User: I have an antibody Fv design against a bacterial HicA family toxin, part of a toxin-antitoxin system.

Target: MKSYISREIIKILKDNGWEETGESRGSHHYFVNPDKPESGKVTVPHPRKDIPIATVKAIFKQAGIQF

Starting design: VH: EVQLVQSGAEVKKPGESLKISCKGSGYTSTSYQIGWVRQMPGKGLEWMGMIRLVNSDTRYSPSFQGQVTISADKSITTAYLQWSSLKASDTAMYYCARRLSLFKKPEGDPWGQGTLVTVSS VL: DIVMTQTPLSSPVTLGQPASISCRSSQSLLLNDRVNLLSWLQQRPGQPPRLLIYKGTNRASGVPDRFSGSGAGTDFTLKISRVEAEDVGVYYCMQTYGALYTFGGGTKVEIK

How does it sit on the target?

Reply: It lies mainly across two stretches of the target, Lys14 to Glu23 and Val32 to Asp35. Binder residues carry VH or VL, all others are the target's, and numbering is sequential along each chain. VH Arg52 and VH Arg59 form salt bridges with Asp35, while VH Arg99 and VH Leu102 rest against Pro34. VH Ser101 hydrogen-bonds to Glu19, VH Phe103 covers Glu20, Thr21 and Val32, and VL Arg34 pairs with Glu23. All structures and binding outcomes here are predictions, with no measurements behind them.

User: How does VH R59H + VH R99V affect the favourability of binding?

Reply: It goes down sharply in the prediction. VH Arg59 pairs with Asp35 and VH Arg99 lies against Pro34, whereas the variant cannot be placed reliably. Losing two long, positive side chains near an acidic loop is a plausible cause, though their shares cannot be separated.

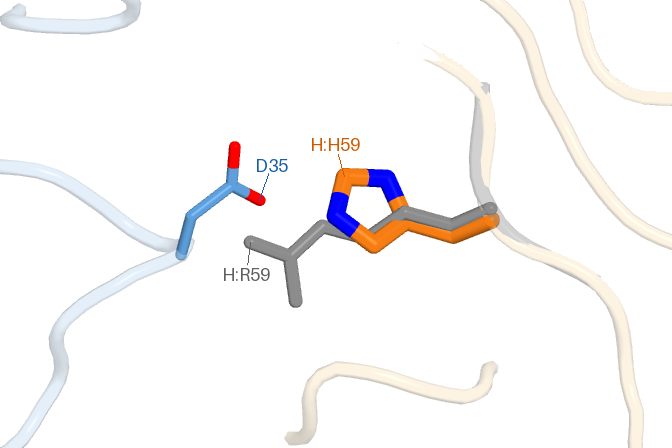
VH R59H near target Asp35, overlaid on the earlier pose, with the old side chain gray, the new one orange and the target blue. Throughout, dashed lines are the polar contacts of just the one model drawn; the text follows the consensus of the predictions, so the two can differ.

User: Does VH R52K + VH F103S show enhanced affinity over the starting design?

Reply: No, predicted affinity is greatly diminished. No dependable binding arrangement emerges, so the explanation is inferred: lysine keeps the charge but may miss arginine's geometry at Asp35, and serine cannot cover Glu20, Thr21 and Val32 as an aromatic ring does.

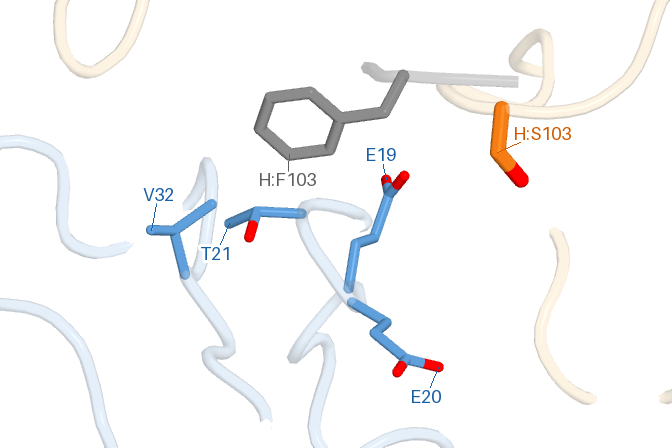
VH F103S overlaid on the earlier pose, beside target Glu19, Glu20, Thr21 and Val32.

User: Is the VL R34L variant a poorer binder?

Reply: No, it is modelled as equivalent. Leucine gives up the salt bridge to Glu23 and the hydrogen bond to the Thr21 backbone, but nestles against both residues, which may compensate. VH Arg52 also trades Asp35 for the Asp15 backbone. The start remains the working design.

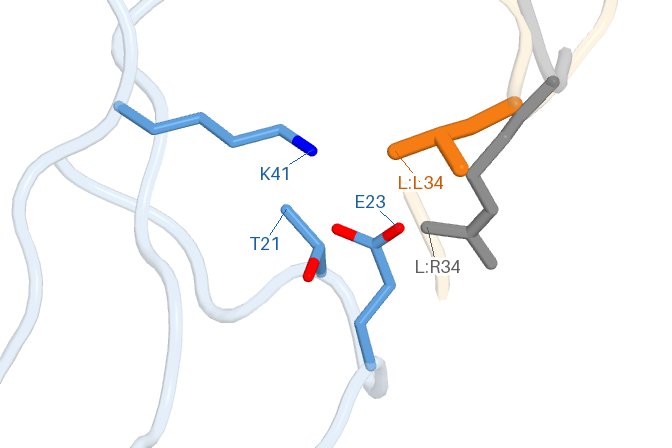
VL R34L with target Thr21, Glu23 and Lys41.

User: Can you tell me whether VH S31R improves affinity?

Reply: No, computed affinity is steady, so it is not adopted. Serine only grazes Asp15, while arginine forms a salt bridge with it and lies along Lys14. It also approaches Lys11, where repulsion may offset the gain.

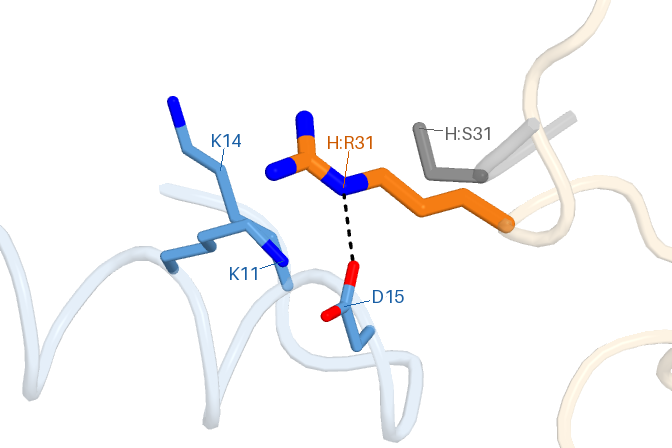
VH S31R with target Lys11, Lys14 and Asp15.

User: Would VL R34H tighten or loosen the grip?

Reply: Likely neither, by the prediction. Histidine just brushes Glu23, losing arginine's bonds to it and to Thr21, and VL Ala99 leaves Asp35. That salt bridge apparently contributes little overall, as is common for ion pairs competing with water.

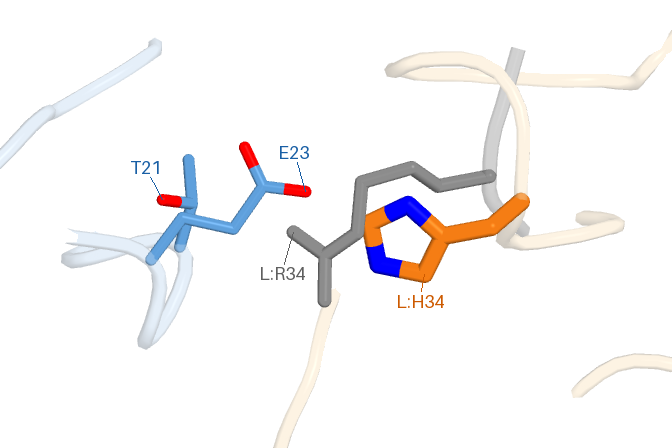
VL R34H with target Thr21 and Glu23.

User: Suppose someone swaps in VH S31N + VH R99F. Is that an upgrade?

Reply: No, a large predicted downgrade, with no trustworthy placement on the target. VH Ser31 makes little contact to begin with, whereas VH Arg99 sits against Pro34. That makes the lost arginine the likelier culprit, though this pair cannot establish it.

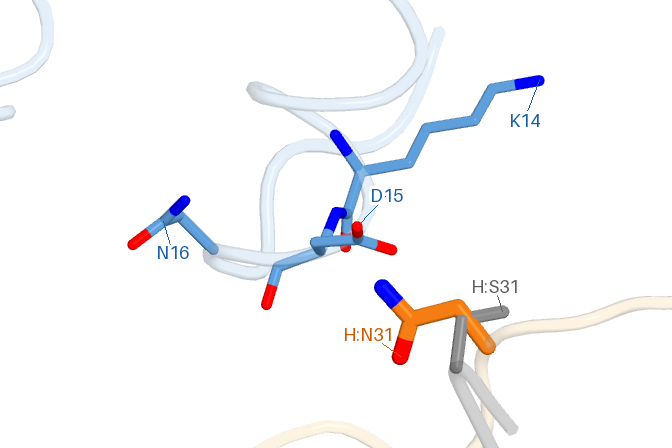
VH S31N overlaid on the earlier pose, near target Lys14, Asp15 and Asn16.

User: What does VH R59K + VH L102R do to the favourability of binding?

Reply: It is predicted to go down. The substitutions alter a salt-bridge partner of Asp35 and put a charge where leucine lies against Glu19 and Pro34. Arginine may suit proline's nonpolar ring poorly here, but the variant's position is too uncertain to read new contacts.

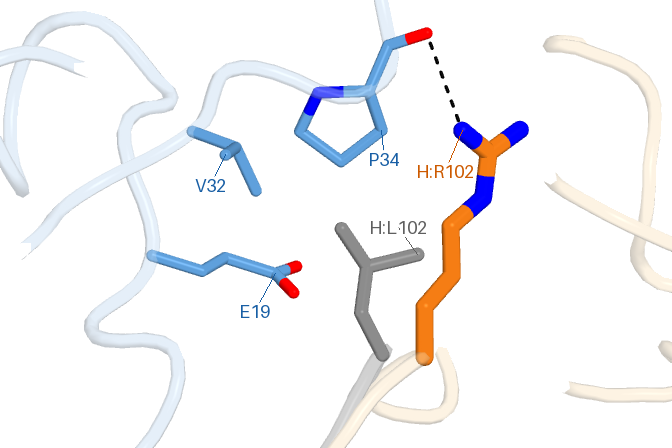
VH L102R with target Glu19, Val32 and Pro34.

User: Does VH M50H + VL R34S enhance affinity over the working design?

Reply: Yes, predicted affinity is enhanced, and this becomes the working design. VH Met50 has no stable target contact, whereas histidine hydrogen-bonds to Asp35, as VH Gln33 now does too. VH Arg52 loses its salt bridge there, and VL Ser34 lets go of Thr21 and Glu23. The new bonds around Asp35 may outweigh those losses, but neither substitution appears alone.

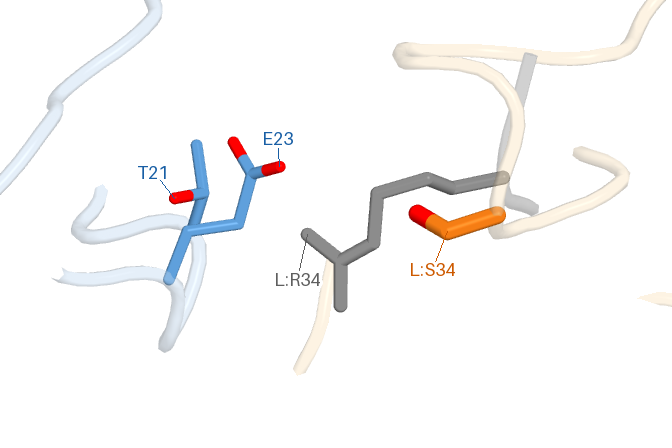
VL R34S with target Thr21 and Glu23.

User: Does adding VL Y101W make a poorer binder?

Reply: No, it makes a far better one in the prediction, and it is carried forward. Neither ring holds a steady contact with the target, so the effect looks indirect. VH Arg99 and VL Leu31 gain contact with Pro34, VH Arg52 regains its salt bridge to Asp35, and the negative VH Asp57 no longer crowds that aspartate. Hydrogen bonds to Asp35 from VH His50 and VH Arg59 are lost. The larger ring may brace the binding loops in a better shape.

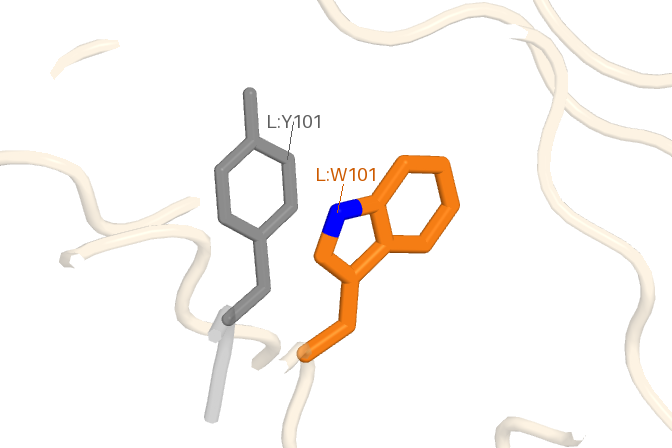
VL Y101W, with no target residue close enough to be drawn.

User: Could you say whether VH S31R + VL S34L improves affinity?

Reply: Yes, modelled affinity improves, and both join the working design. VH Arg31 turns a glancing contact into packing against Lys14 and a salt bridge with Asp15, despite the lysine's like charge. VL Leu34 reaches Thr21, Val32 and Lys41, where serine holds nothing, and VL Asn32 gains contacts with the Pro37 backbone and Gly40. Neither new residue helps alone in the starting design, so context may matter: here leucine replaces serine rather than arginine.

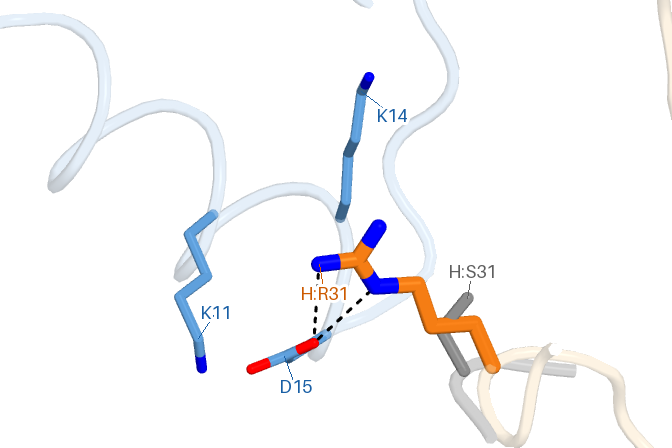
VH S31R beside target Lys11, Lys14 and Asp15.

User: Would VH S101P tighten or loosen the hold?

Reply: Neither is expected, and serine stays. Proline has no hydroxyl to hydrogen-bond with Glu19 and only skims it. Either that bond is worth little, or a stiffer loop makes up for it.

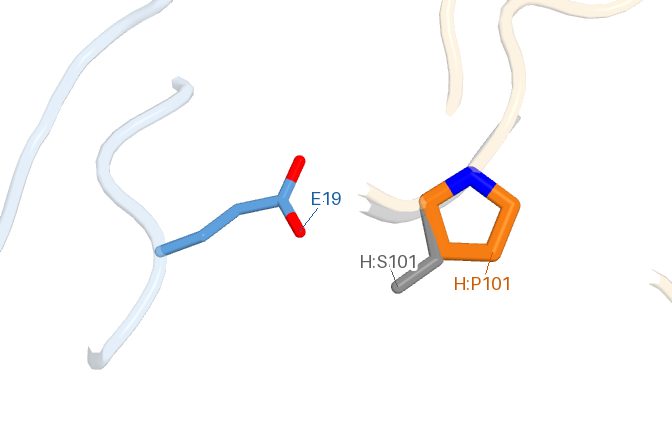
VH S101P with target Glu19.

User: Suppose VH N55R + VL N32F goes in. Would that be an upgrade?

Reply: No, a predicted downgrade. Both asparagines hydrogen-bond to the target backbone, VH Asn55 at Asp15 and VL Asn32 at Pro37. Arginine instead leans on Asp15 and bonds to Asn16, while phenylalanine spreads over Val32, Pro37, Gly40 and Lys41. VL Leu34 loses Lys41 and VL Leu37 loses Pro34. The added bulk apparently fails to repay the lost backbone bonds and disturbed neighbours.

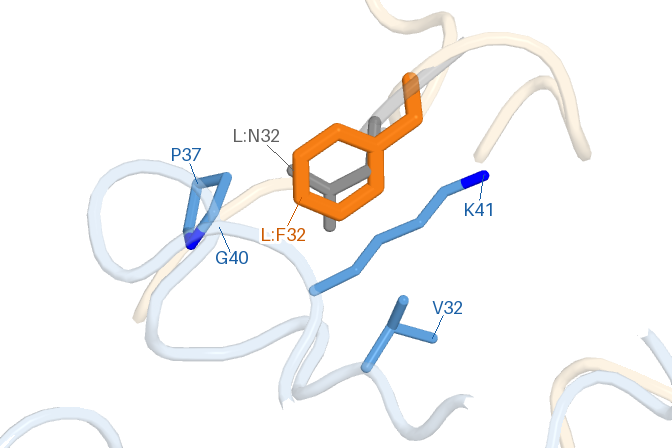
VL N32F with target Val32, Pro37, Gly40 and Lys41.

User: How is the favourability of binding affected by VH V54R?

Reply: It is essentially unaffected, as computed, so valine stays. Arginine keeps valine's contact with Asp15 and adds a salt bridge. VH Arg31 already pairs with that aspartate, so a second positive partner may have little to offer.

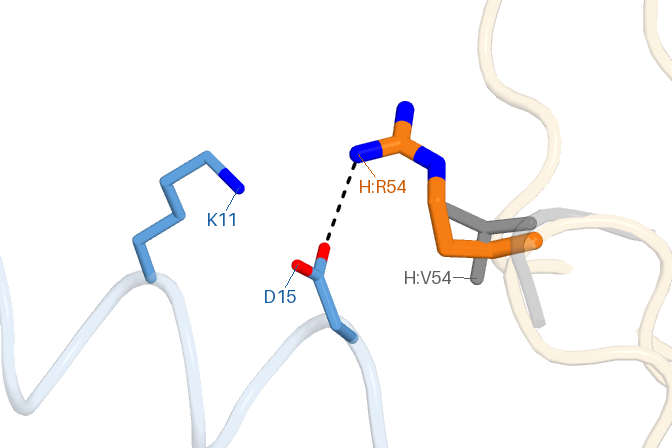
VH V54R with target Lys11 and Asp15.

User: Does the VH Q33Y + VH S101K design show enhanced affinity?

Reply: No, predicted affinity is diminished. Tyrosine keeps glutamine's hydrogen bond to Asp35, but VH Arg52 shifts from Asp35 to the backbone of Lys14 and Asp15, and VH Arg99 leaves Pro34. Lysine hardly reaches Glu19 despite their opposite charges. Since proline loses the same serine bond harmlessly, disruption around Pro34 and Asp35 seems the better explanation.

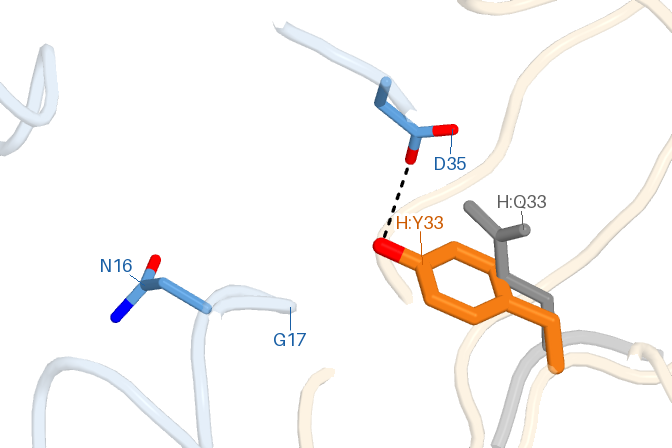
VH Q33Y with target Asn16, Gly17 and Asp35.

User: Is VH R99Y a poorer binder than the working design?

Reply: Yes, it is modelled as poorer. In the working design, arginine both rests on Pro34 and forms a salt bridge with Asp35. Tyrosine keeps only the proline contact, which suggests that the charge matters here.

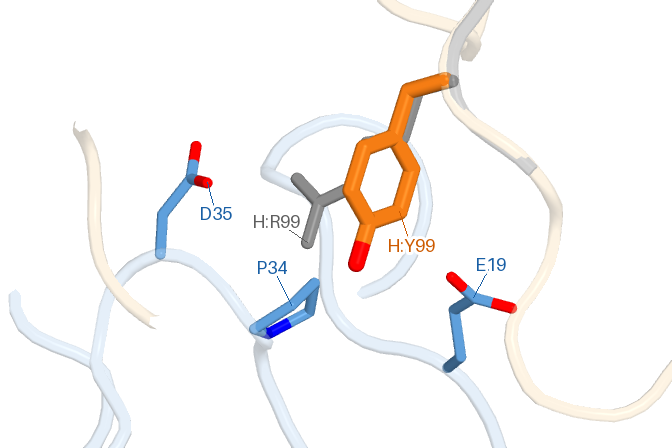
VH R99Y with target Glu19, Pro34 and Asp35.

User: Can you tell me whether VL L31V improves affinity?

Reply: No, computed affinity drops. Leucine spans Val32, Pro34 and Pro37, whereas valine makes no lasting contact, and VL Leu34 also loses Val32. The shorter side chain probably cannot reach this nonpolar patch.

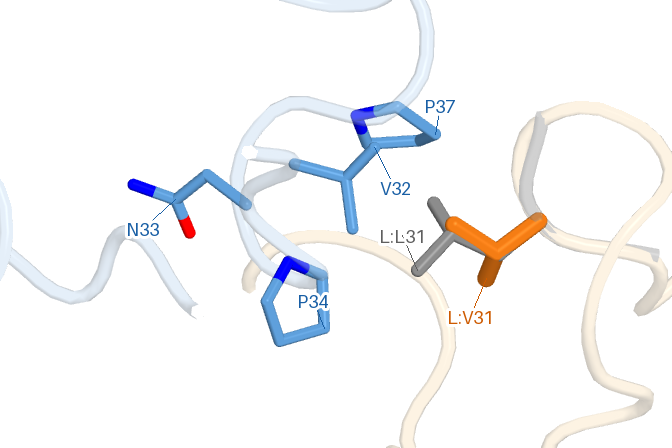
VL L31V with target Val32, Asn33, Pro34 and Pro37.

User: Would VL L37W + VL G98F tighten or loosen the grip?

Reply: It is expected to loosen it greatly. Tryptophan loses leucine's contact with Pro34. Phenylalanine keeps glycine's backbone hydrogen bond to Pro34 and adds contact with Pro37, but VL Leu31 and VL Leu34 both leave Val32, and VL Asn32 leaves Gly40. One or both large rings may crowd a closely fitted surface.

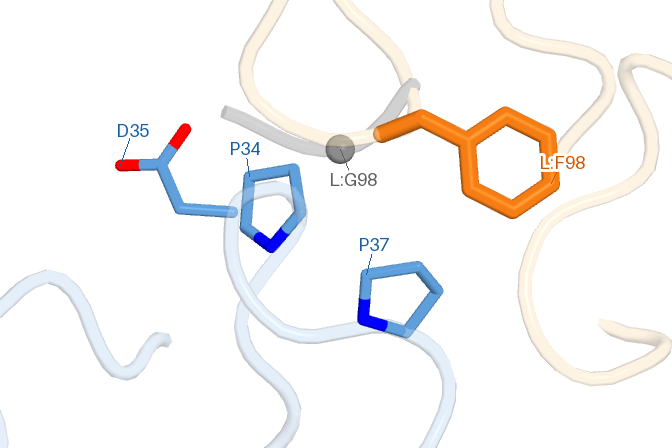
VL G98F with target Pro34, Asp35 and Pro37.

User: Suppose someone swaps in VH R31K + VH L102G. Is that an upgrade?

Reply: No, a predicted downgrade. Lysine still lies along Lys14 but misses the salt bridge to Asp15. Glycine retains the backbone hydrogen bond to Glu19 while losing leucine's packing against Glu19 and Pro34, and other contacts with Glu20, Val32 and Gly40 fall away. Either substitution could account for the decline.

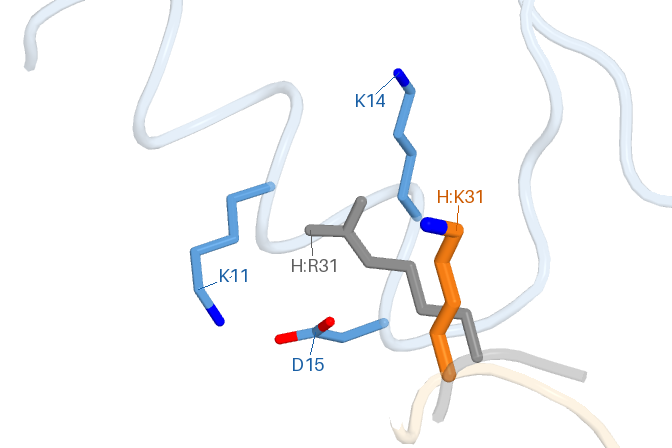
VH R31K with target Lys11, Lys14 and Asp15.

User: Which design ranks best overall, and what does this target want from a binder?

Reply: The best carries VH S31R + VH M50H + VL R34L + VL Y101W relative to the start. It is predicted to bind far better, with a confidently modelled interface.

Final design: VH: EVQLVQSGAEVKKPGESLKISCKGSGYTSTRYQIGWVRQMPGKGLEWMGHIRLVNSDTRYSPSFQGQVTISADKSITTAYLQWSSLKASDTAMYYCARRLSLFKKPEGDPWGQGTLVTVSS VL: DIVMTQTPLSSPVTLGQPASISCRSSQSLLLNDLVNLLSWLQQRPGQPPRLLIYKGTNRASGVPDRFSGSGAGTDFTLKISRVEAEDVGVYYCMQTYGALWTFGGGTKVEIK

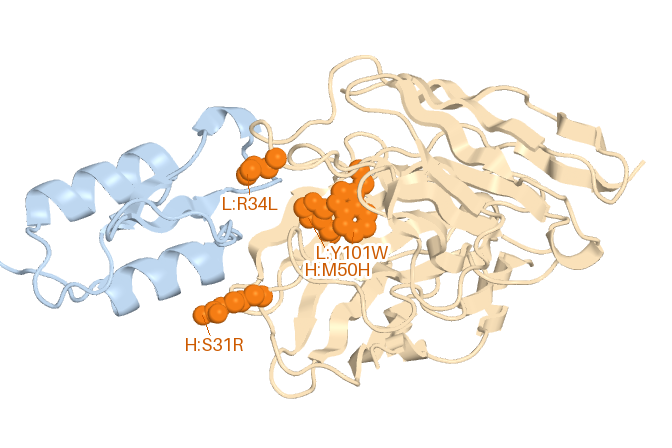
The whole final complex, with the target pale blue, the binder pale orange and the side chains that differ from the start as orange spheres.

The predictions favour a binder centred on the target's Pro34 and Asp35. Asp35 suits positive and hydrogen-bonding partners, supplied by VH Arg52, VH Arg99 and VH Gln33. The nonpolar surface of Val32, Pro34 and Pro37 suits hydrophobic side chains that reach without crowding: VH Leu102, VH Phe103, VL Leu31, VL Leu34, VL Leu37 and VL Tyr97. Tryptophan at VL 101 appears to support this fit indirectly.

Around that centre, they favour arginine at VH 31 for Asp15, and compact residues that bond to the target backbone, namely VH Asn55, VL Asn32 and VL Gly98. They weigh against replacing VH Arg99, shortening the hydrophobic side chains or adding large rings where the light chain already fits closely. A salt bridge to Glu23, or a second one to Asp15, brings little predicted benefit.